# Antibody side chains against a DUF2158 protein

The target is a DUF2158 domain-containing protein from Burkholderiales.

Target sequence: MVKSAHIKGKVTYREGDGAHITIPLGPCEVEETAQDVTISWVDGETHGSTAIPIGDFKRYVSSRAIELVTTEPA

Starting antibody Fv, with heavy (HC) and light (LC) chains each numbered sequentially: VH: QVQLQESGPGLVKPSETLSVTCTVSGGSIIGGLNVWGWIRQPPGKGLEWIGSIDPRGKPTYNPSLKSRVTISVDTSKNQFSLKLSSVTAADTAVYYCARAALDLSGRGIGPPNYFFDHWGQGTLVTVSS VL: DIQMTQSPSTLSASVGDSVTITCRASQSIYDLLAWYQQKPGKAPKLLIYKASTLQSGVPSRFSGSGSGTEFTLTISSLQPDDFATYYCQQTISNTWTFGQGTKLEIK

Folding the sequences together gives this model.
């Protein structure tokens, strides 16, 4: 199920074994599965999408680095 | 379902400013990754994209119209509006508002792919003395 | 600015025919192309995005193909409801441009 959210604080992910990459502040969409959350965002002419562990996602929500908004009807 | 409805003046005199408003229901202009755009169609002619507002509130305008166009959002009313200044008979058209949805498939980094999946019914604006 | 050119401008066909409409981009747009159908007095309706992906609710007799600069919309076994004007649109740039349209008329 896809939900709208906002990146309000520092949220990072890793591409493989590389350095942590910061997701831009602003609107995003999140889709939760049992193990992972996929985060999608658009920043200017760039669309990014990555999955993070659900534990990390819950910590970001708890710290308000990610703020969920009301899900709009399909 | 997202629904869009245009409202406009019907008739505008040459040299004046054309103003059309799109009311969005069944979804919020604020939040999420949609783009909200204006497209017009002169009678018997093709579609011309006028401009759009991206998810961060940044407008982009058709270069051929850029000097005369302003698009704005009223978040409290869930509306976005088009103003086109210094109109002539060439600006007579049906004005559509539309939502462009982001293709969410795939992972990684790349250009966003937007497509207009919901359209208002259109409103005719005639420019005449 | 990416120019989109459709051919033909007008196409006559009979119910049951198969027809193909062509769209050419002035530069490569990969597969980032959408097709729309418009009937008189109505708003355009999205048919296909990403060159070949059918929008939900669109009959399977519609299909799209192509990449780079050359794209086609094929309508197999034409139905009366399919007589309309068709537009392509590049979706690679946020300064969107449409083809000039192809009117499909009953013969």
């Amino acid at each position: 199920m896809v939900k709208s959210a906002h990146i309000k604080g520092k949220v990072t992910y890793r591409e493989g074994d590389g350095a942590h990459i910061t997701i831009p502040l602003g609107p995003c969409e999140v889709e939760e599965t049992a193990q992972d959350v996929t985060i999608s965002w658009v920043d200017g002419e760039t669309h990014g999408s990555t999955a993070i562990p659900i534990g990390d996602f819950k910590r970001y929500v708890s710290s308000r680095a990610i703020e969920l908004v009301t899900t709009e009807p399909a | 379902q997202v629904q869009l409805q245009e409202s406009g003046p019907g008739l505008v005199k040459p040299s004046e400013t054309l103003s059309v408003t799109c009311t969005v229901s069944g979804g919020s202009i604020i939040g999420g990754l949609n783009v909200w755009g204006w497209i017009r169609q002169p009678p018997g002619k093709g579609l011309e994209w006028i401009g759009s507002i991206d998810p961060r509130g940044k407008p982009t305008y058709n270069p051929s119209l850029k000097s005369r166009v302003t698009i704005s959002v009223d978040t409290s009313k869930n509306q976005f509006s088009l103003k086109l200044s210094s109109v002539t008979a060439a600006d007579t058209a049906v004005y559509y508002c539309a939502r462009a949805a982001l293709d969410l498939s795939g992972r990684g980094i790349g250009p966003p792919n937007y497509f207009f999946d919901h359209w208002g019914q259109g409103t005719l604006v005639t420019v005449s003395s | 600015d990416i120019q989109m050119t459709q051919s033909p401008s007008t196409l006559s066909a009979s119910v049951g025919d198969s027809v193909t409409i062509t769209c050419r981009a002035s530069q490569s747009i990969y597969d980032l192309l959408a097709w729309y159908q418009q009937k008189p007095g109505k708003a355009p309706k999205l048919l296909i995005y990403k060159a070949s992906t059918l929008q939900s609710g669109v009959p399977s007799r519609f299909s799209g193909s192509g990449s780079g600069t050359e794209f086609t919309l094929t309508i197999s076994s034409l139905q009366p409801d399919d007589f309309a004007t068709y537009y392509c649109q590049q979706t690679i740039s946020n300064t969107w441009t449409f083809g000039q349209g192809t009117k499909l008329e009953i013969k």

All structures and binding effects here are computed, and none has been measured.

## HC CDR3 and the target strand around His47

Q: HC Ile109 only grazes target Tyr13, Trp41 and Thr46 through Gly48. What does swapping Ile109 to Arg do?

A: Predicted affinity holds level, so the starting design remains the current lead. Arg109 forms a salt bridge with target Glu15 and rests on Thr46. The cost of shedding water from both charges may cancel the gain.

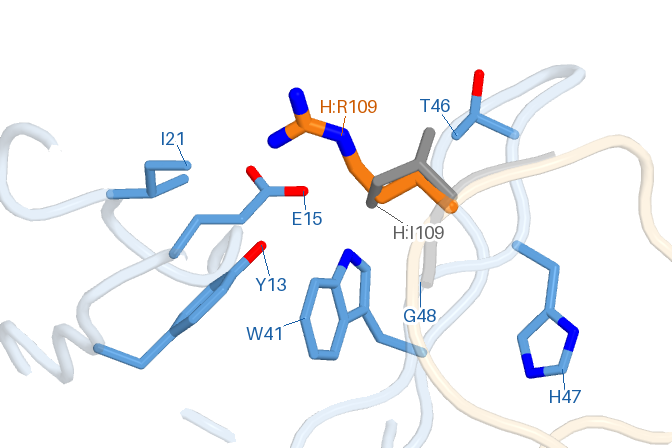
HC Ile109 to Arg near target Glu15 and Thr46, with the old side chain gray, the new orange and target residues blue. Throughout, dashed lines are the polar contacts of just the one model drawn; a bond that most other predictions lack is treated as absent in the text.

Q: HC Gly110 makes a backbone hydrogen bond with target His47, and HC Pro112 lies against target Val42 and Glu45 through His47. What if Gly110 to His and Pro112 to Val join Ile109 to Arg?

A: Again, predicted binding hardly changes. His110 keeps the bond and packs against target His47, while Val112 adds a backbone bond to target Glu45. Perhaps offsetting this, Arg109 makes no salt bridge and HC Leu102 leaves target Val42.

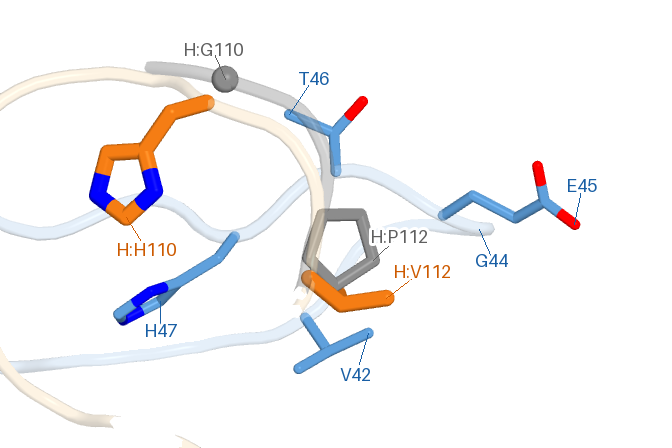
HC Pro112 to Val and Gly110 to His beside target Val42, Glu45 and His47.

Q: HC Arg56 hydrogen-bonds to the backbone of target Leu25 and Val42 and leans on Pro27, while HC Leu104 brushes target Glu29 and Ser40. How do Arg56 to Val, Leu104 to Lys and Ile109 to Ser fare?

A: Predicted affinity falls steeply, and no reliable complex emerges. Valine cannot supply arginine's side-chain hydrogen bonds, though any of the swaps could be responsible.

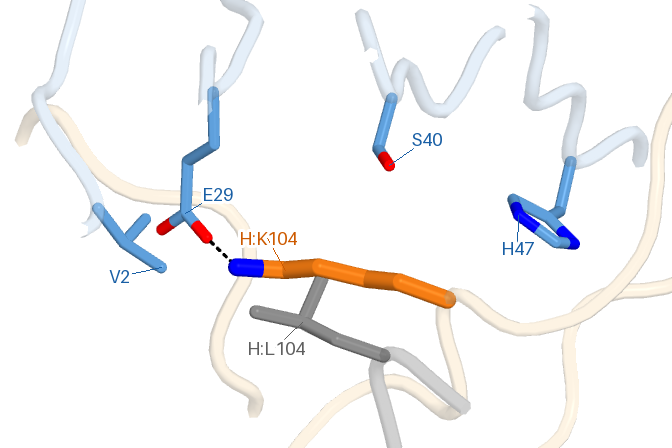
HC Leu104 to Lys near target Glu29 and Ser40.

Q: HC Gly108 pairs its backbone with target Ser49. HC Pro55 skims target Pro27, and HC Pro111 skims target Glu45 and His47. What about Pro55 to Asp, Gly108 to Ile and Pro111 to Leu?

A: This mutant is predicted to bind far worse, with its placement uncertain. Glycine permits unusual backbone angles and proline restricts them, so loop shape may have suffered.

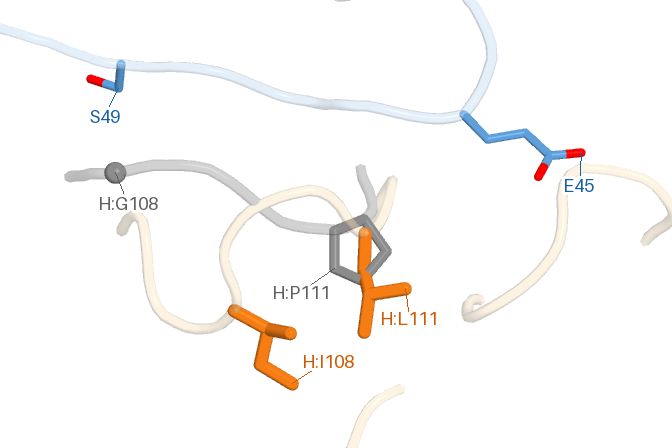
HC Gly108 to Ile and Pro111 to Leu, overlaid on the earlier pose near target Ser49 and Glu45.

## The patch around target Pro27

Q: HC Leu33 nestles against target Pro27 through Glu29 and Ser40 through Val42, and its backbone bonds to Glu29. What follows from Leu33 to Phe, with HC Arg56 to Ile and Pro111 to Lys?

A: Predicted affinity drops sharply, without a trustworthy pose. The ring may crowd leucine's site, but Arg56's bonds are removed too.

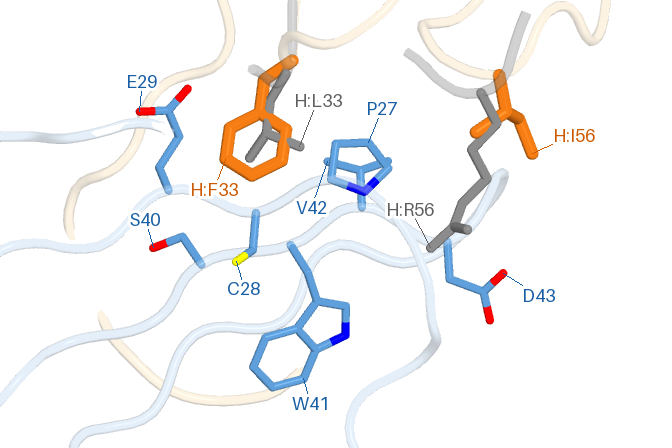
HC Leu33 to Phe and Arg56 to Ile near target Pro27, Trp41 and Val42.

Q: Suppose HC Arg56 to Ile accompanies Gly108 to Tyr, Ile109 to Leu and Gly110 to Leu, in the stretch that pairs with target Ser49 and His47?

A: Binding is predicted to be much worse, and the docking is unresolved. Losing a hydrogen-bond donor at 56 or adding bulk at 108 could explain it.

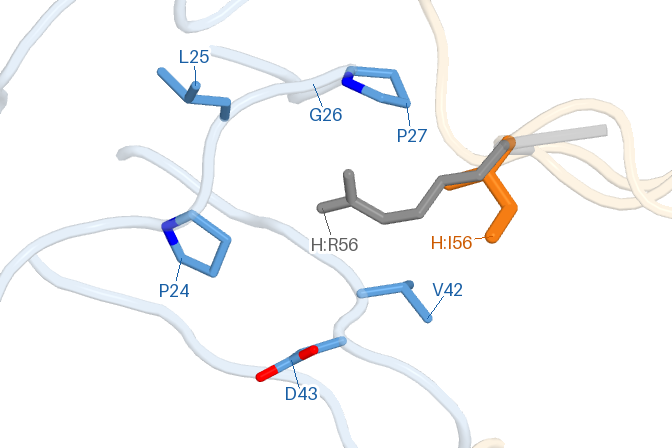
HC Arg56 to Ile near target Leu25, Pro27 and Val42.

## HC CDR3 facing target Val42 and His47

Q: HC Asp103 has only glancing contact with target His47. How does Asp103 to Tyr alone perform?

A: Predicted affinity falls a long way, with no dependable pose. So faint a contact does not explain this, but aspartate may help shape the loop.

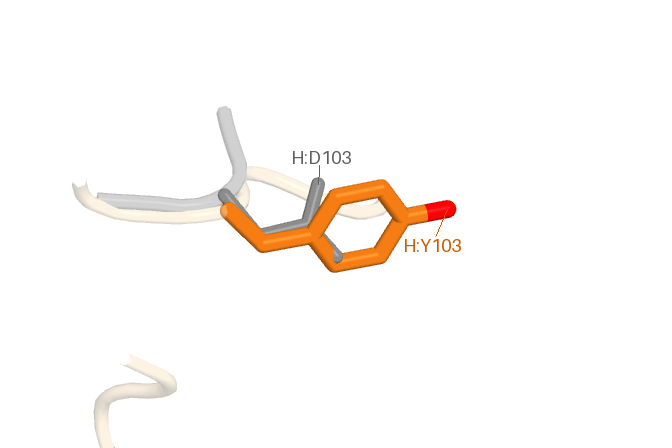
HC Asp103 to Tyr, with no target residue close enough to draw.

Q: HC Leu102 sits against target Val42 and His47. What happens with Leu102 to Thr?

A: The mutant is predicted to bind far worse and cannot be placed with confidence. Shorter, more polar threonine probably covers this partly hydrophobic surface poorly.

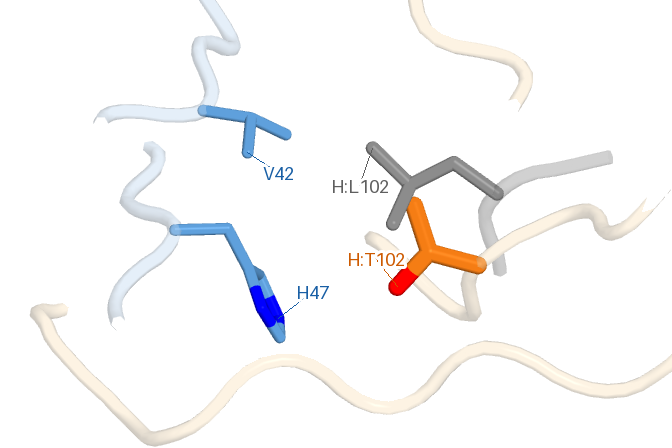
HC Leu102 to Thr beside target Val42 and His47.

## Across the HC loops

Q: HC Gly27 grazes target Glu72, and HC Ile30 has no stable partner. What comes of Gly27 to Asp and Ile30 to Tyr, with Arg56 to Lys at the Leu25 and Val42 backbone site?

A: Predicted affinity falls. None of the new residues holds a steady contact, HC Leu33 loses its bond to target Glu29, and HC Pro112 slips off target Val42. Positive charge at 56 seems insufficient.

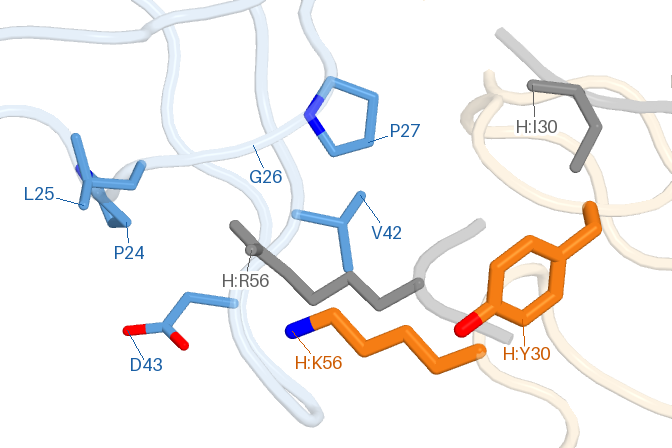
HC Arg56 to Lys and Ile30 to Tyr, with target Leu25, Pro27 and Val42.

Q: HC Gly27, Leu104 and Pro111 touch the target lightly, while Gly110 bonds to target His47. What about Gly27 to Ser, Leu104 to Arg, Gly110 to Phe and Pro111 to Asp?

A: A large loss of affinity is predicted, and no convincing complex forms. The cause is unclear, though earlier mutants altering 104 or 111 also fared badly.

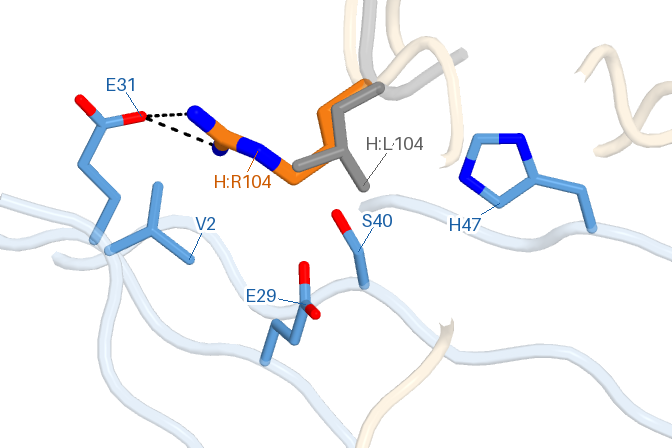
HC Leu104 to Arg near target Val2, Glu29 and Glu31.

Q: What if HC Arg56 to His, at that same backbone site, joins Ile109 to Arg and Gly110 to His along the target's His47 strand?

A: Predicted affinity rises, making this the current lead. His56 retains the hydrogen bond to target Val42, Arg109 bridges to target Glu15, and His110 both bonds to and packs against target His47. Compact histidine may suit 56, but the credit belongs to the combination.

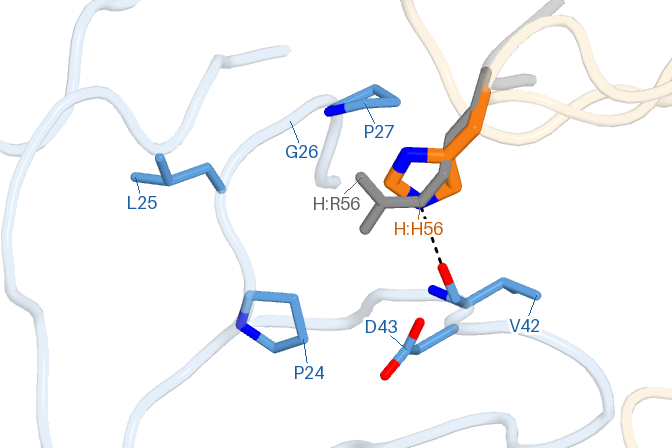
HC Arg56 to His near target Leu25 and Val42.

Q: HC Leu33 covers target Pro27 through Glu29, Ser40 and Trp41, while HC Gly108 and His110 hold target Ser49 and His47. How do Leu33 to Glu, Gly108 to Phe and His110 to Gln fare?

A: They are predicted to bind much worse, leaving the pose in doubt. A partly buried charge beside target Glu29 is one plausible cause, and losing Gly108 is another.

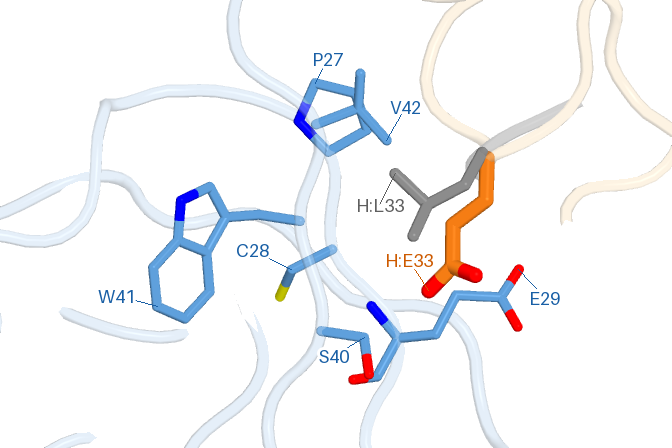
HC Leu33 to Glu, overlaid on the earlier pose near target Glu29 and Trp41.

## Around target Val42 and Glu45

Q: In the current lead, HC Pro112 rests on target Glu45 through His47. What does Pro112 to Val do alone?

A: Predicted affinity is essentially unchanged, and the swap is not kept. Val112 reaches target Val42, and its backbone NH, which proline lacks, bonds to Glu45. HC Asp103 also gains a backbone bond to target His47. Lost rigidity may offset these additions.

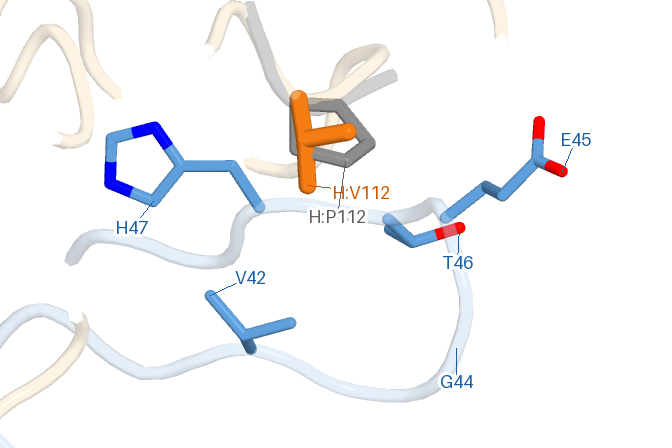
HC Pro112 to Val beside target Val42 and Glu45.

Q: HC Gly31 brushes target His6, HC Leu102 packs against target Val42 and His47, and HC Tyr114 skims that valine. What about Gly31 to Arg, Leu102 to Pro and Tyr114 to Trp?

A: Predicted affinity plunges, and the antibody finds no settled position. Losing Leu102 is a likely contributor, given the threonine result.

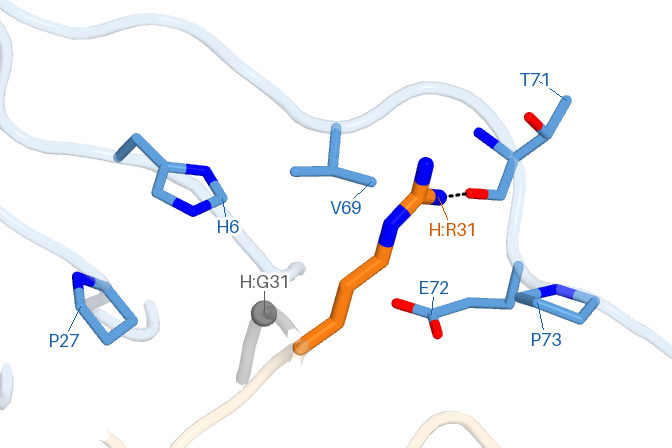
HC Gly31 to Arg near target His6, Val69 and Glu72.

Q: LC Asn94 grazes target Glu45, and LC Thr95 has no regular contact. What if LC Asn94 to Thr and Thr95 to Leu accompany HC Gly31 to Thr and Pro112 to Val?

A: This mutant is predicted to bind better and becomes the current lead. LC Thr94 hydrogen-bonds to and packs against target Glu45, HC Thr31 meets target Val69, and LC Leu95 makes no steady contact. The Val112 and Asp103 bonds return, and HC Leu33 replaces Leu102 against target Val42. Since Val112 alone was neutral, the gain probably needs at least one other swap.

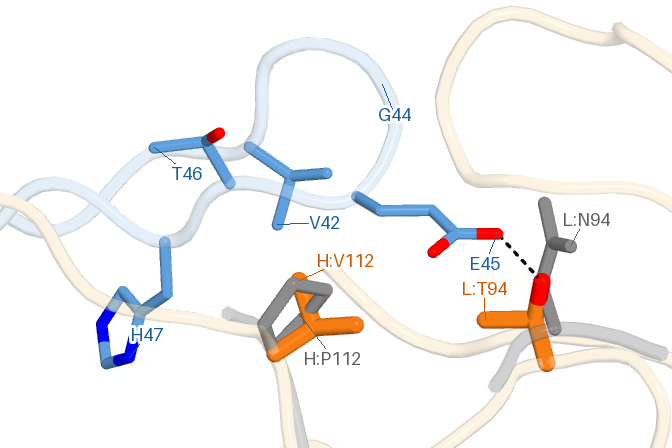
HC Pro112 to Val and LC Asn94 to Thr near target Glu45.

Q: HC Ala101 has no lasting contact with the target. What does Ala101 to Pro do?

A: Predicted affinity rises, and the current lead takes on this swap. Pro101 makes no steady contact either, but HC Leu102 regains target Val42 as Leu33 leaves it, and HC Leu104 settles against target Glu29. Proline may brace the loop in its binding shape.

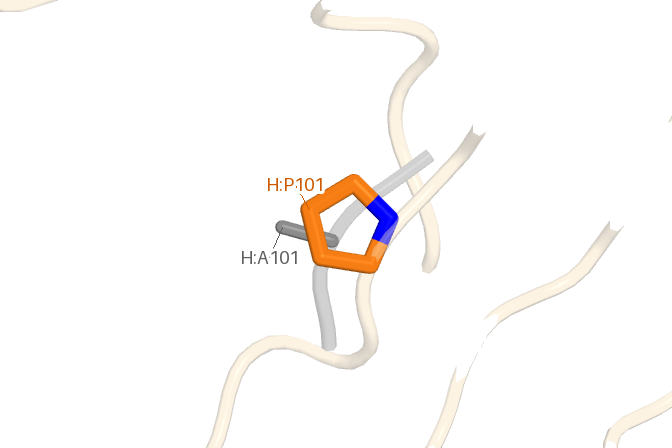
HC Ala101 to Pro, with no target residue near enough to draw.

Q: HC Leu33 covers the target's Pro27 patch, while HC His56 and Val112 bond to the backbone of target Val42 and Glu45, respectively. What about Leu33 to Ile, His56 to Lys and Val112 to Pro?

A: Far worse binding is predicted. Ile33 gains target Val42 but loses Pro27 and Ser40, Lys56 barely reaches the target, and Pro112 gives up Val42 and the Glu45 bond. HC Asp103 loses its bond and LC Thr94 releases target Glu45. These losses probably add up.

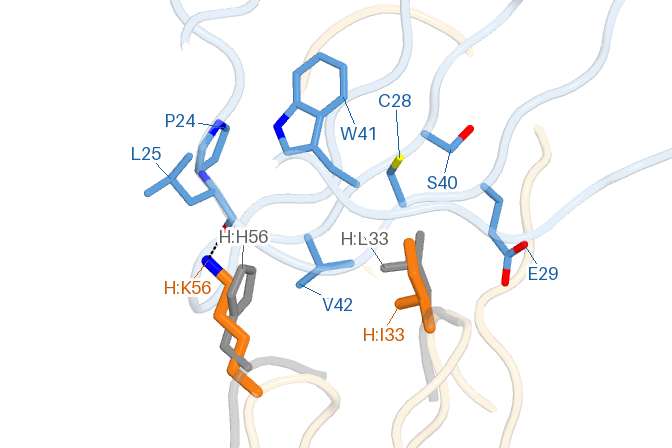
HC Leu33 to Ile and His56 to Lys near target Glu29, Trp41 and Val42.

## The whole interface

The best design is the Pro101 mutant, predicted with a confident interface to bind far better than the start. It carries HC Thr31, His56, Pro101, Arg109, His110 and Val112, plus LC Thr94 and Leu95.

Its sequence: VH: QVQLQESGPGLVKPSETLSVTCTVSGGSIITGLNVWGWIRQPPGKGLEWIGSIDPHGKPTYNPSLKSRVTISVDTSKNQFSLKLSSVTAADTAVYYCARAPLDLSGRGRHPVNYFFDHWGQGTLVTVSS VL: DIQMTQSPSTLSASVGDSVTITCRASQSIYDLLAWYQQKPGKAPKLLIYKASTLQSGVPSRFSGSGSGTEFTLTISSLQPDDFATYYCQQTISTLWTFGQGTKLEIK

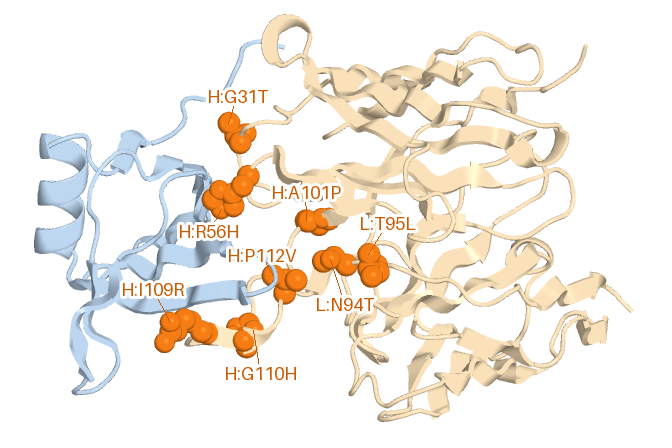
The final complex, with the target pale blue, the binder pale orange and changed side chains as orange spheres.

The predictions favor backbone pairing of HC Gly108, His110 and Val112 with target Ser49, His47 and Glu45, alongside leucines at HC 33 and 102 to cover the target around Trp41 and Val42. Proline at HC 101 helps, probably through loop shape. In combination, they also favor hydrogen-bonding histidine at HC 56, arginine at HC 109 facing target Glu15, and small threonines at HC 31 and LC 94.

They disfavor threonine at HC 102 and tyrosine at HC 103, each costly alone. With less certainty, because other swaps came along, they disfavor bulk at HC 108, aliphatic residues or lysine at HC 56, positive charge at HC 104, and replacing HC Leu33 or Pro111.